# Side-chain changes in a minibinder against a DUF4142 protein

The target is a DUF4142 domain-containing protein from Bacteroidota, possibly one domain of a longer chain. Its site is mostly helical, with some loop residues at the edge, and mixes aromatic and aliphatic side chains with asparagines, serines and acids.

Target sequence: MKSIFASLSILFLLVSCNQPSAENYFDRTTLNSNKLVGFGSADFDRYAQLQETGQLFKLTNGEMEKTDKISEHITTYIIPDIEKNIEQIEELKPTEETEEMIVKSLRLFNYVKNIYETEYLTIANMMDNGEEVDEINEALSLMNSVTFTKFSVLLEELWEVALPYAEANGIEVKTY

Starting binder, 76 residues: GYFLSNIIFMLRKYNFTEEEVKEKSKKIAERAKELRDLMGAVAGDSPELLGVAREFVKFKVKIYAEIDERKKKLEQ

Predicted structure:
């Protein structure tokens, strides 16, 4: 009798103490999408700039090493980083207030991860192999035409539920 | 960079005139710089950055929609 009552009390305290704050739900589902703002050709500007300035890196067992290969930057850093973001969202306990935000966020992040693993690596390999700028521009144009509308729809669907959530919870989002 | 050069490539591919390309690329470059400057001072987990990120995505949507509209006219 006492141990069962104590166990229920401990479980109740753990739920209360360990429940993420409204800010934590919003941070993981929505603020982390700020990393995706460069989706498409703008990301490749960044990769090319890092390569040109000798700042492009890969990770080997968590340790940063210089590389010439944009594909290694994507496979060892970009993809694992978005996988970590997805894992952090998956760890959230859904509540009535947060369930739709979590679902919309996972749709967005999983879509982007899929494009990183497919279209991004194709283009990265073209750049790593020294293919001509016109060939790279054709590939970027094709990727944009296939992917950017879907990306923007998924992101807007997340914002539609996340911004009311932020307002209801006193999280200020600046508009421009 | 690839963002602007790819937009210029697409504008030319879909028969925007050289005058149109010059004017649009100038305005696009100016707006992109403005948005990047706004993004440059804020931590990635800041609510302020979210607002700028929304504006940048809306800006790209507008560009690609205009290019796609011209592309569809050519394919008629």
């Amino acid at each position: 009798m006492k141990s069962i009552f104590a166990s229920l009390s401990i479980l109740f305290l753990l739920v209360s103490c360990n429940q993420p704050s409204a800010e934590n739900y919003f941070d993981r589902t929505t603020l982390n999408s700020n990393k995706l703002v460069g989706f498409g050709s703008a990301d490749f500007d960044r990769y090319a700039q890092l390569q040109e300035t000798g700042q492009l890196f890969k990770l080997t067992n968590g340790e940063m090493e210089k590389t010439d290969k944009i594909s290694e930057h994507i496979t060892t850093y970009i993809i694992p980083d978005i996988e970590k973001n997805i894992e952090q969202i998956e760890e959230l306990k859904p509540t009535e207030e947060t369930e739709e935000m979590i679902v919309k966020s996972l749709r967005l992040f999983n879509y982007v991860k899929n494009i990183y693993e497919t279209e991004y690596l194709t283009i990265a390999n073209m750049m790593d192999n020294g293919e001509e700028v016109d060939e790279i521009n054709e590939a970027l144009s094709l990727m944009n035409s296939v992917t950017f509308t879907k990306f923007s729809v998924l992101l807007e669907e997340l914002w539609e539920v996340a911004l009311p959530y932020a307002e209801a919870n006193g999280i200020e989002v600046k508009t421009y | 960079g690839y963002f602007l050069s790819n937009i210029i490539f697409m504008l030319r591919k879909y028969n925007f005139t050289e005058e149109e390309v010059k004017e649009k690329s100038k305005k696009i470059a100016e707006r992109a710089k403005e948005l990047r400057d706004l993004m440059g001072a804020v931590a990635g987990d800041s609510p302020e950055l979210l607002g700028v990120a929304r504006e940048f995505v809306k800006f790209k949507v507008k560009i690609y929609a205009e290019i796609d509209e011209r592309k569809k006219k050519l394919e008629q």

The binder met this site mainly through its first and third helices. All structures and binding outcomes here were computed, and none was measured. Each variant was built on the best design so far, called the reference, and compared with it.

## D45I+E48W

Scoring placed D45I+E48W far below the reference, the starting design, in predicted binding. The binder's D45, in a loop, had grazed the target's L31, while E48 on helix 3 lay against the target's K174. Both changes replaced an acid with a hydrophobic group, but the variant could not be placed reliably on the target, so no contacts explain the loss.

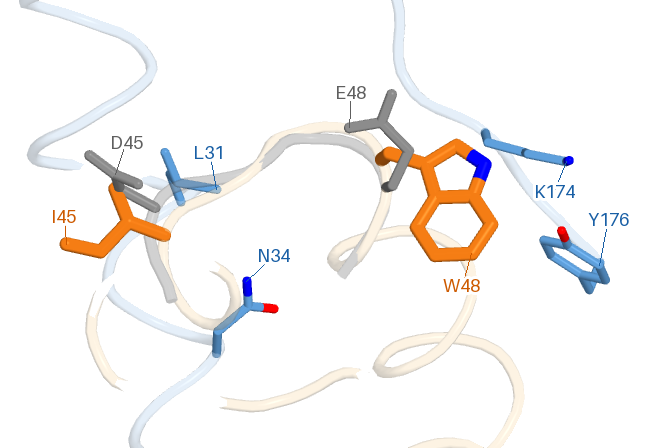
The binder's E48W and D45I near target L31, N34, K174 and Y176, with old side chains gray, new ones orange and target residues blue. These views use one predicted model apiece and draw its polar contacts as dashes; the text goes by what most predictions agree on, which may be fewer bonds.

## P47R+V57F

According to the prediction, P47R+V57F bound far better than the reference. On helix 3, V57 had reached only the target's L155 and W159. Phenylalanine kept both and added F148, F151, S152 and E156, suggesting that it filled an aromatic-lined hollow too large for valine. R47 kept proline's contact with target L31 and exchanged V173 for I171, while the binder's E48 gained a salt bridge to K174. The ring is the likelier contributor, although it was never tested alone. Both changes were carried forward.

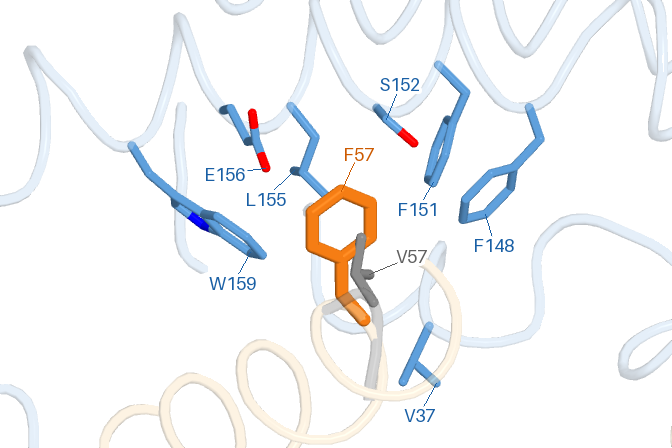
V57F among target V37, F148, F151, S152, L155, E156 and W159.

## F9K+L49N

Introducing F9K+L49N was expected to weaken binding greatly. F9 on helix 1 had covered the target's N137, E138 and S141. Lysine reached only E138, forming a salt bridge as the binder's K13 lost its own to that acid. On helix 3, N49 hydrogen-bonded to target N34, where leucine had packed. The new polar contacts apparently did not repay the lost packing.

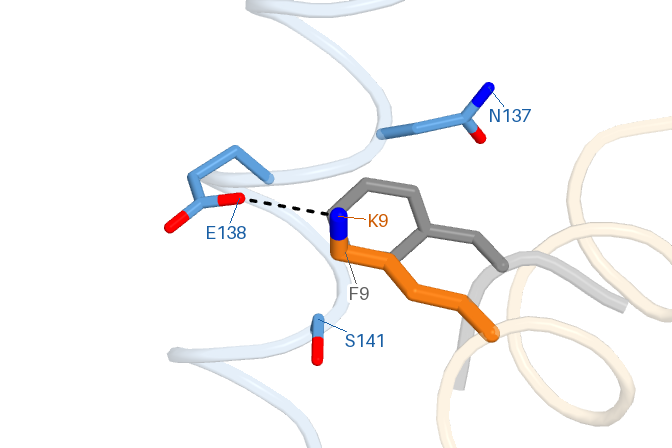
F9K beside target N137, E138 and S141.

## F3V+Y64F

Predicted binding strength for F3V+Y64F was far lower than for the reference. V3 on helix 1 still touched the target's A42 and added S41, and F64 on helix 3 kept target F148 and added N144. Elsewhere, the binder lost K13's salt bridge and K60's hydrogen bond to the backbone of target V37. Losing a ring or a hydroxyl may have shifted the helices, but the local contacts explain little.

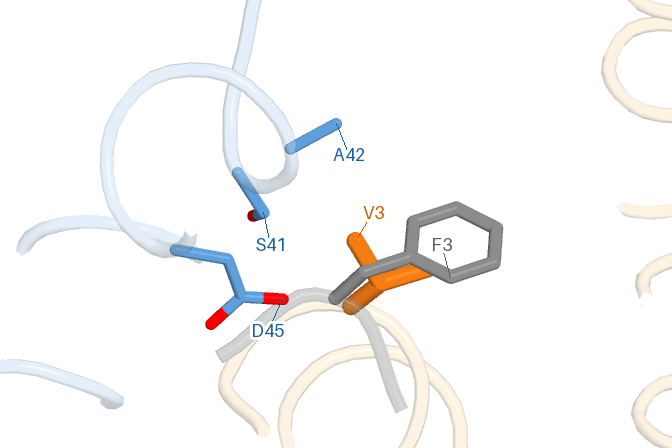
F3V beside target S41, A42 and D45.

## F9L+L49M

Carrying F9L+L49M, the binder was about unchanged in predicted binding, and the reference stayed. L9 kept the target's N137 and E138 but not S141, and M49 rested on N34 as leucine had. Hydrophobic replacements thus seemed tolerable here. The binder's K13 again lost its salt bridge, so that loss alone is unlikely to explain the preceding two results.

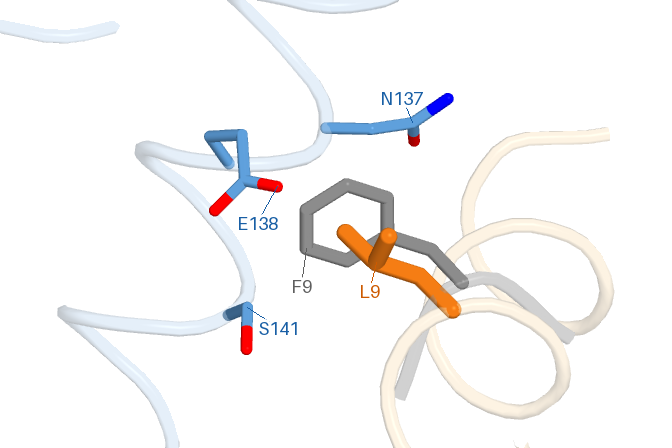
F9L beside target N137, E138 and S141.

## Y2G+A53L

Y2G+A53L scored far below the reference in predicted binding. Y2, at the start of helix 1, had packed against the target's M127, I136 and L140. Glycine left that hydrophobic patch uncovered, keeping only a backbone hydrogen bond to target D45. On helix 3, L53 added target N34 to alanine's contact with V37. The missing ring is the more obvious cost, though leucine may have contributed.

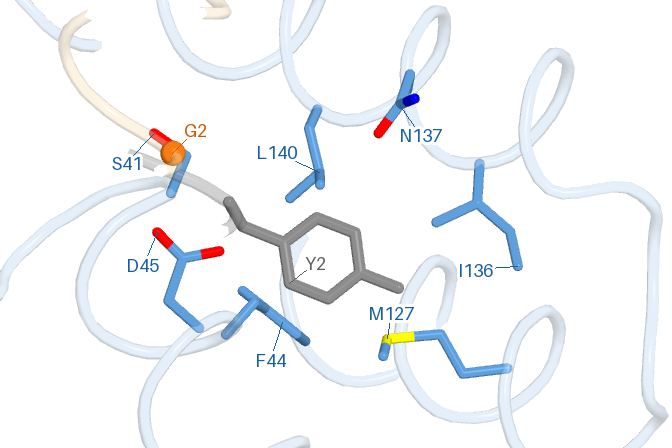
Y2G with target S41, F44, D45, M127, I136, N137 and L140.

## V42S+L50A

The prediction had V42S+L50A binding far worse than the reference. V42 on helix 2 had only brushed the target's Y176, and serine made no lasting contact. L50 on helix 3 had sat among target F26, L31, N34 and V173. Alanine kept the first two and touched W159, but lost V173 and N34, including a backbone hydrogen bond. The binder's F57 also slipped from E156 and W159, so underfilling one pocket may have disturbed its neighbor.

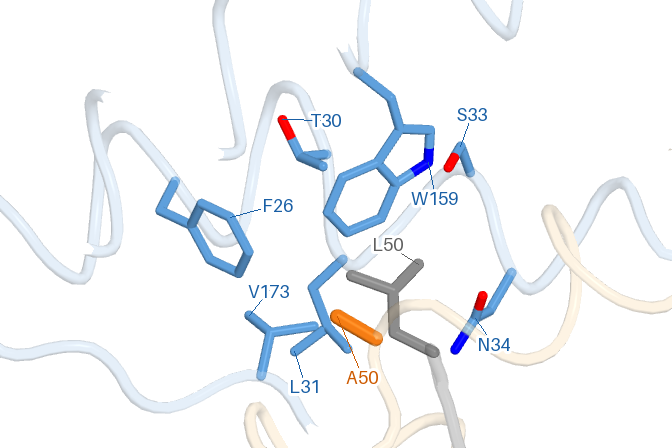
L50A among target F26, T30, L31, S33, N34, W159 and V173.

## F9K+S46L

With F9K+S46L introduced, binding was predicted to weaken. K9 again traded broad packing for a salt bridge to the target's E138, and the binder's K13 lost its bridge. L46, at the start of helix 3, kept serine's backbone hydrogen bond to target N34 and added contact with L31. Two losses with different partners cast suspicion on lysine at position 9.

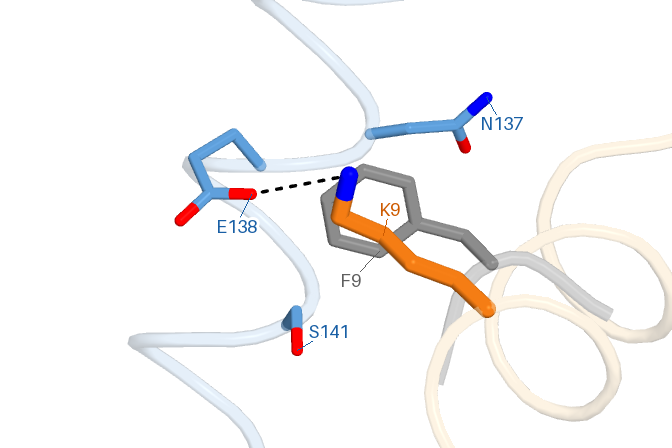
F9K next to target N137, E138 and S141.

## R47Y+R54A

Modelled binding strength for R47Y+R54A seemed level with the reference, which was retained. Y47 kept arginine's contacts with the target's L31 and I171, added F26 and hydrogen-bonded to D27. A54, further along helix 3, still touched target W159 but no longer reached L163. A gain may have offset a loss, or neither change mattered much.

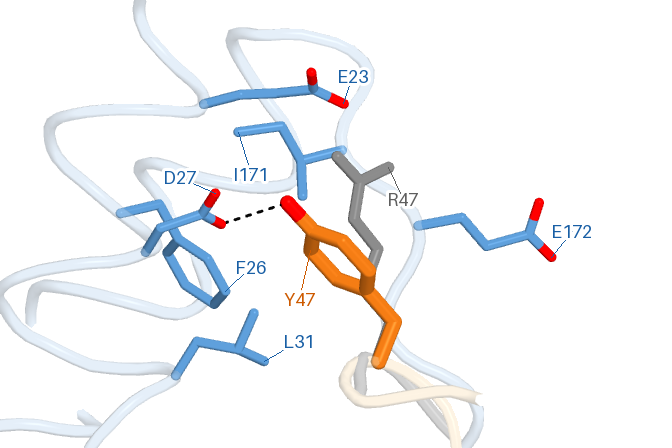
R47Y with target E23, F26, D27, L31, I171 and E172.

## F3D+R54M

Carrying F3D+R54M, the binder was greatly impaired in predicted binding. M54 lay on the target's W159 and L163 just as arginine had. D3 touched target S41 and A42 but brought a negative charge close to the target's D45, a plausible source of repulsion. The binder's K60 also lost both hydrogen bonds to the backbone of target V37 and F39.

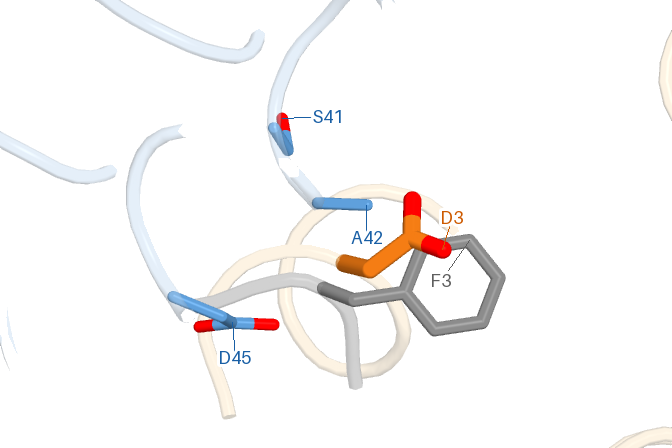
F3D beside target S41, A42 and D45.

## A53N+R54M

Scoring put A53N+R54M above the reference in predicted binding. N53 kept alanine's contact with the target's V37 and added a hydrogen bond to N34, pairing two amides. M54 again covered target W159 and L163, a greasy surface that should suit an uncharged chain, and the binder's L50 gained W159. Neither change can take sole credit, but the result points to F3D as the previous variant's liability. Both changes entered the reference.

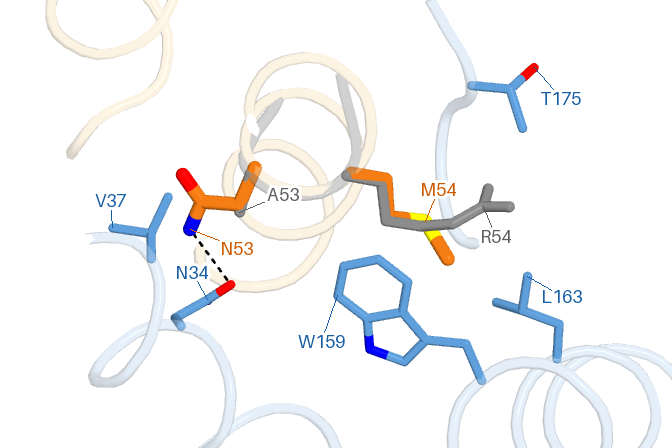
R54M and A53N with target N34, V37, W159, L163 and T175.

## F3Q+L49F

According to the prediction, F3Q+L49F bound far worse than the new reference. Q3 touched the target's S41 and A42 and made a backbone hydrogen bond to D45, while F49 stayed on N34. Elsewhere, the binder's N6 lost a hydrogen bond to target N137, and K60 lost one to F39. All three replacements of F3 had now coincided with large losses and a missing K60 hydrogen bond, hinting that the ring helped seat the binder.

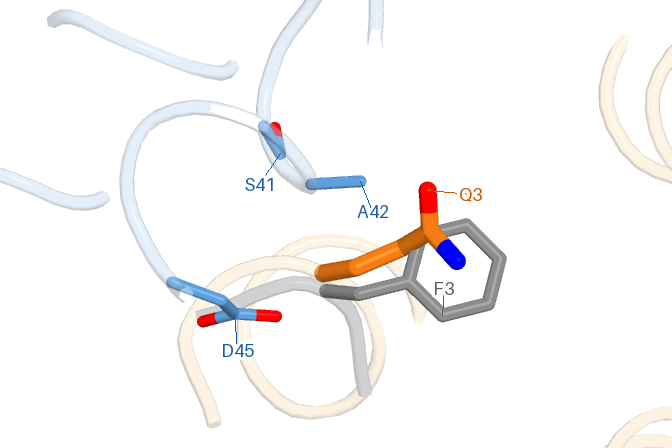
F3Q beside target S41, A42 and D45.

## F9L+R47Y

Introducing F9L+R47Y was expected to weaken binding. Y47 again added the target's F26 and a hydrogen bond to D27. This time L9 touched only target E138, and the binder's N6 lost a hydrogen bond to N137. Each change had appeared in a neutral pair on the earlier reference, so their effects probably depended on context.

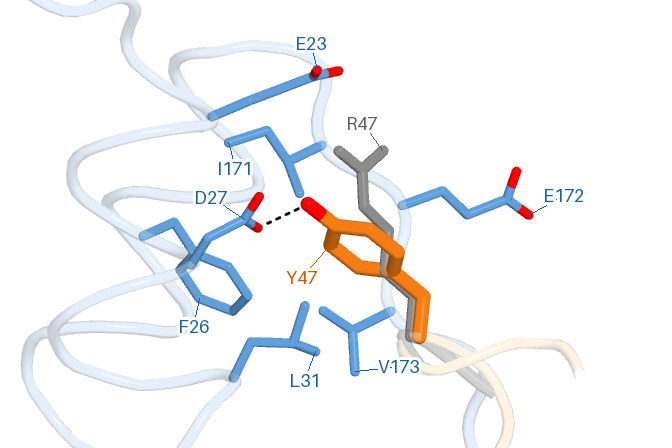
R47Y with target E23, F26, D27, L31, I171, E172 and V173.

## R47S+K60R

Computed binding strength for R47S+K60R was about level with the reference, which stayed. S47 gave up the target's L31 and I171 for a hydrogen bond to the backbone of E172, suggesting that position 47 was permissive. R60 on helix 3 reproduced lysine's packing on target F148 and its hydrogen bonds to the V37 and F39 backbone, as another long, basic side chain might.

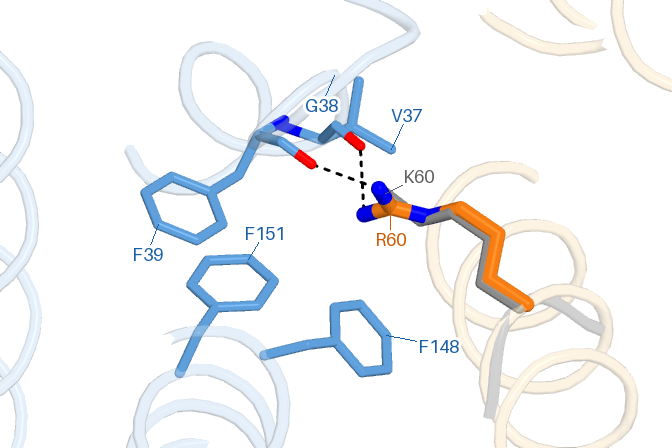
K60R with target V37, G38, F39, F148 and F151.

## M54L+F56L

Carrying M54L+F56L, the binder was far weaker in predicted binding. L54 kept the target's W159 but missed L163, L56 stayed on V37, and the binder's K60 lost its hydrogen bond to target F39. Alanine at 54 had also missed L163 without a net penalty, so leucine's branched shape or the loss of the F56 ring may have mattered more.

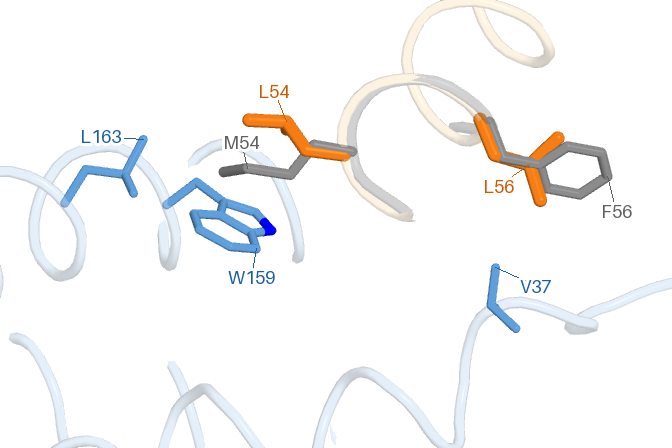
M54L and F56L with target V37, W159 and L163.

## M10E+L50V

M10E+L50V scored below the reference in predicted binding. E10 on helix 1 kept methionine's contact with the target's S141 and added hydrogen bonds to S141 and N144. V50 retained only target L31 and V173, losing F26, N34 and W159. As with alanine, a smaller residue probably underfilled this pocket, although burying an acid at position 10 could also have been costly.

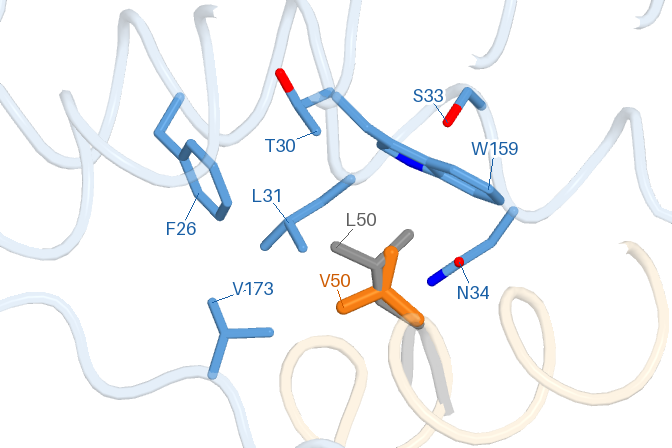
L50V among target F26, T30, L31, S33, N34, W159 and V173.

## The final design

The best design carried P47R+V57F and A53N+R54M. It was predicted to bind far better than the start, with a confidently modelled interface.

Final sequence: GYFLSNIIFMLRKYNFTEEEVKEKSKKIAERAKELRDLMGAVAGDSRELLGVNMEFFKFKVKIYAEIDERKKKLEQ

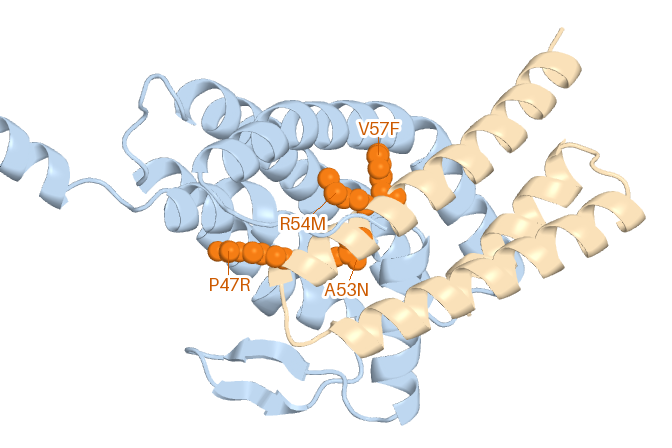
The final complex, with the target pale blue, the binder pale orange and side chains that differ from the start as orange spheres.

## What this target wants from a binder

Because changes came in pairs, preferences at single positions are inferences. On helix 3, the predictions favor phenylalanine at 57 in the hollow formed by target F148, F151, L155 and W159, and leucine at 50 against F26, L31 and V173. They also favor asparagine at 53, bonded to target N34, together with methionine at 54 over W159 and L163. Lysine or arginine at 60 can hold the target's backbone at V37 and F39, while position 47 seems to accept varied side chains.

On helix 1, the predictions favor tyrosine at 2 over target M127, I136 and L140, phenylalanine at 3 beside A42, and a hydrophobic residue, preferably phenylalanine, at 9. They argue against shrinking the binder's Y2 or L50, replacing F3, placing lysine at 9, or making both acids at 45 and 48 hydrophobic. The pairs that altered F56 and Y64 also fared poorly. Extra hydrogen bonds and salt bridges generally did not make up for lost packing in these models.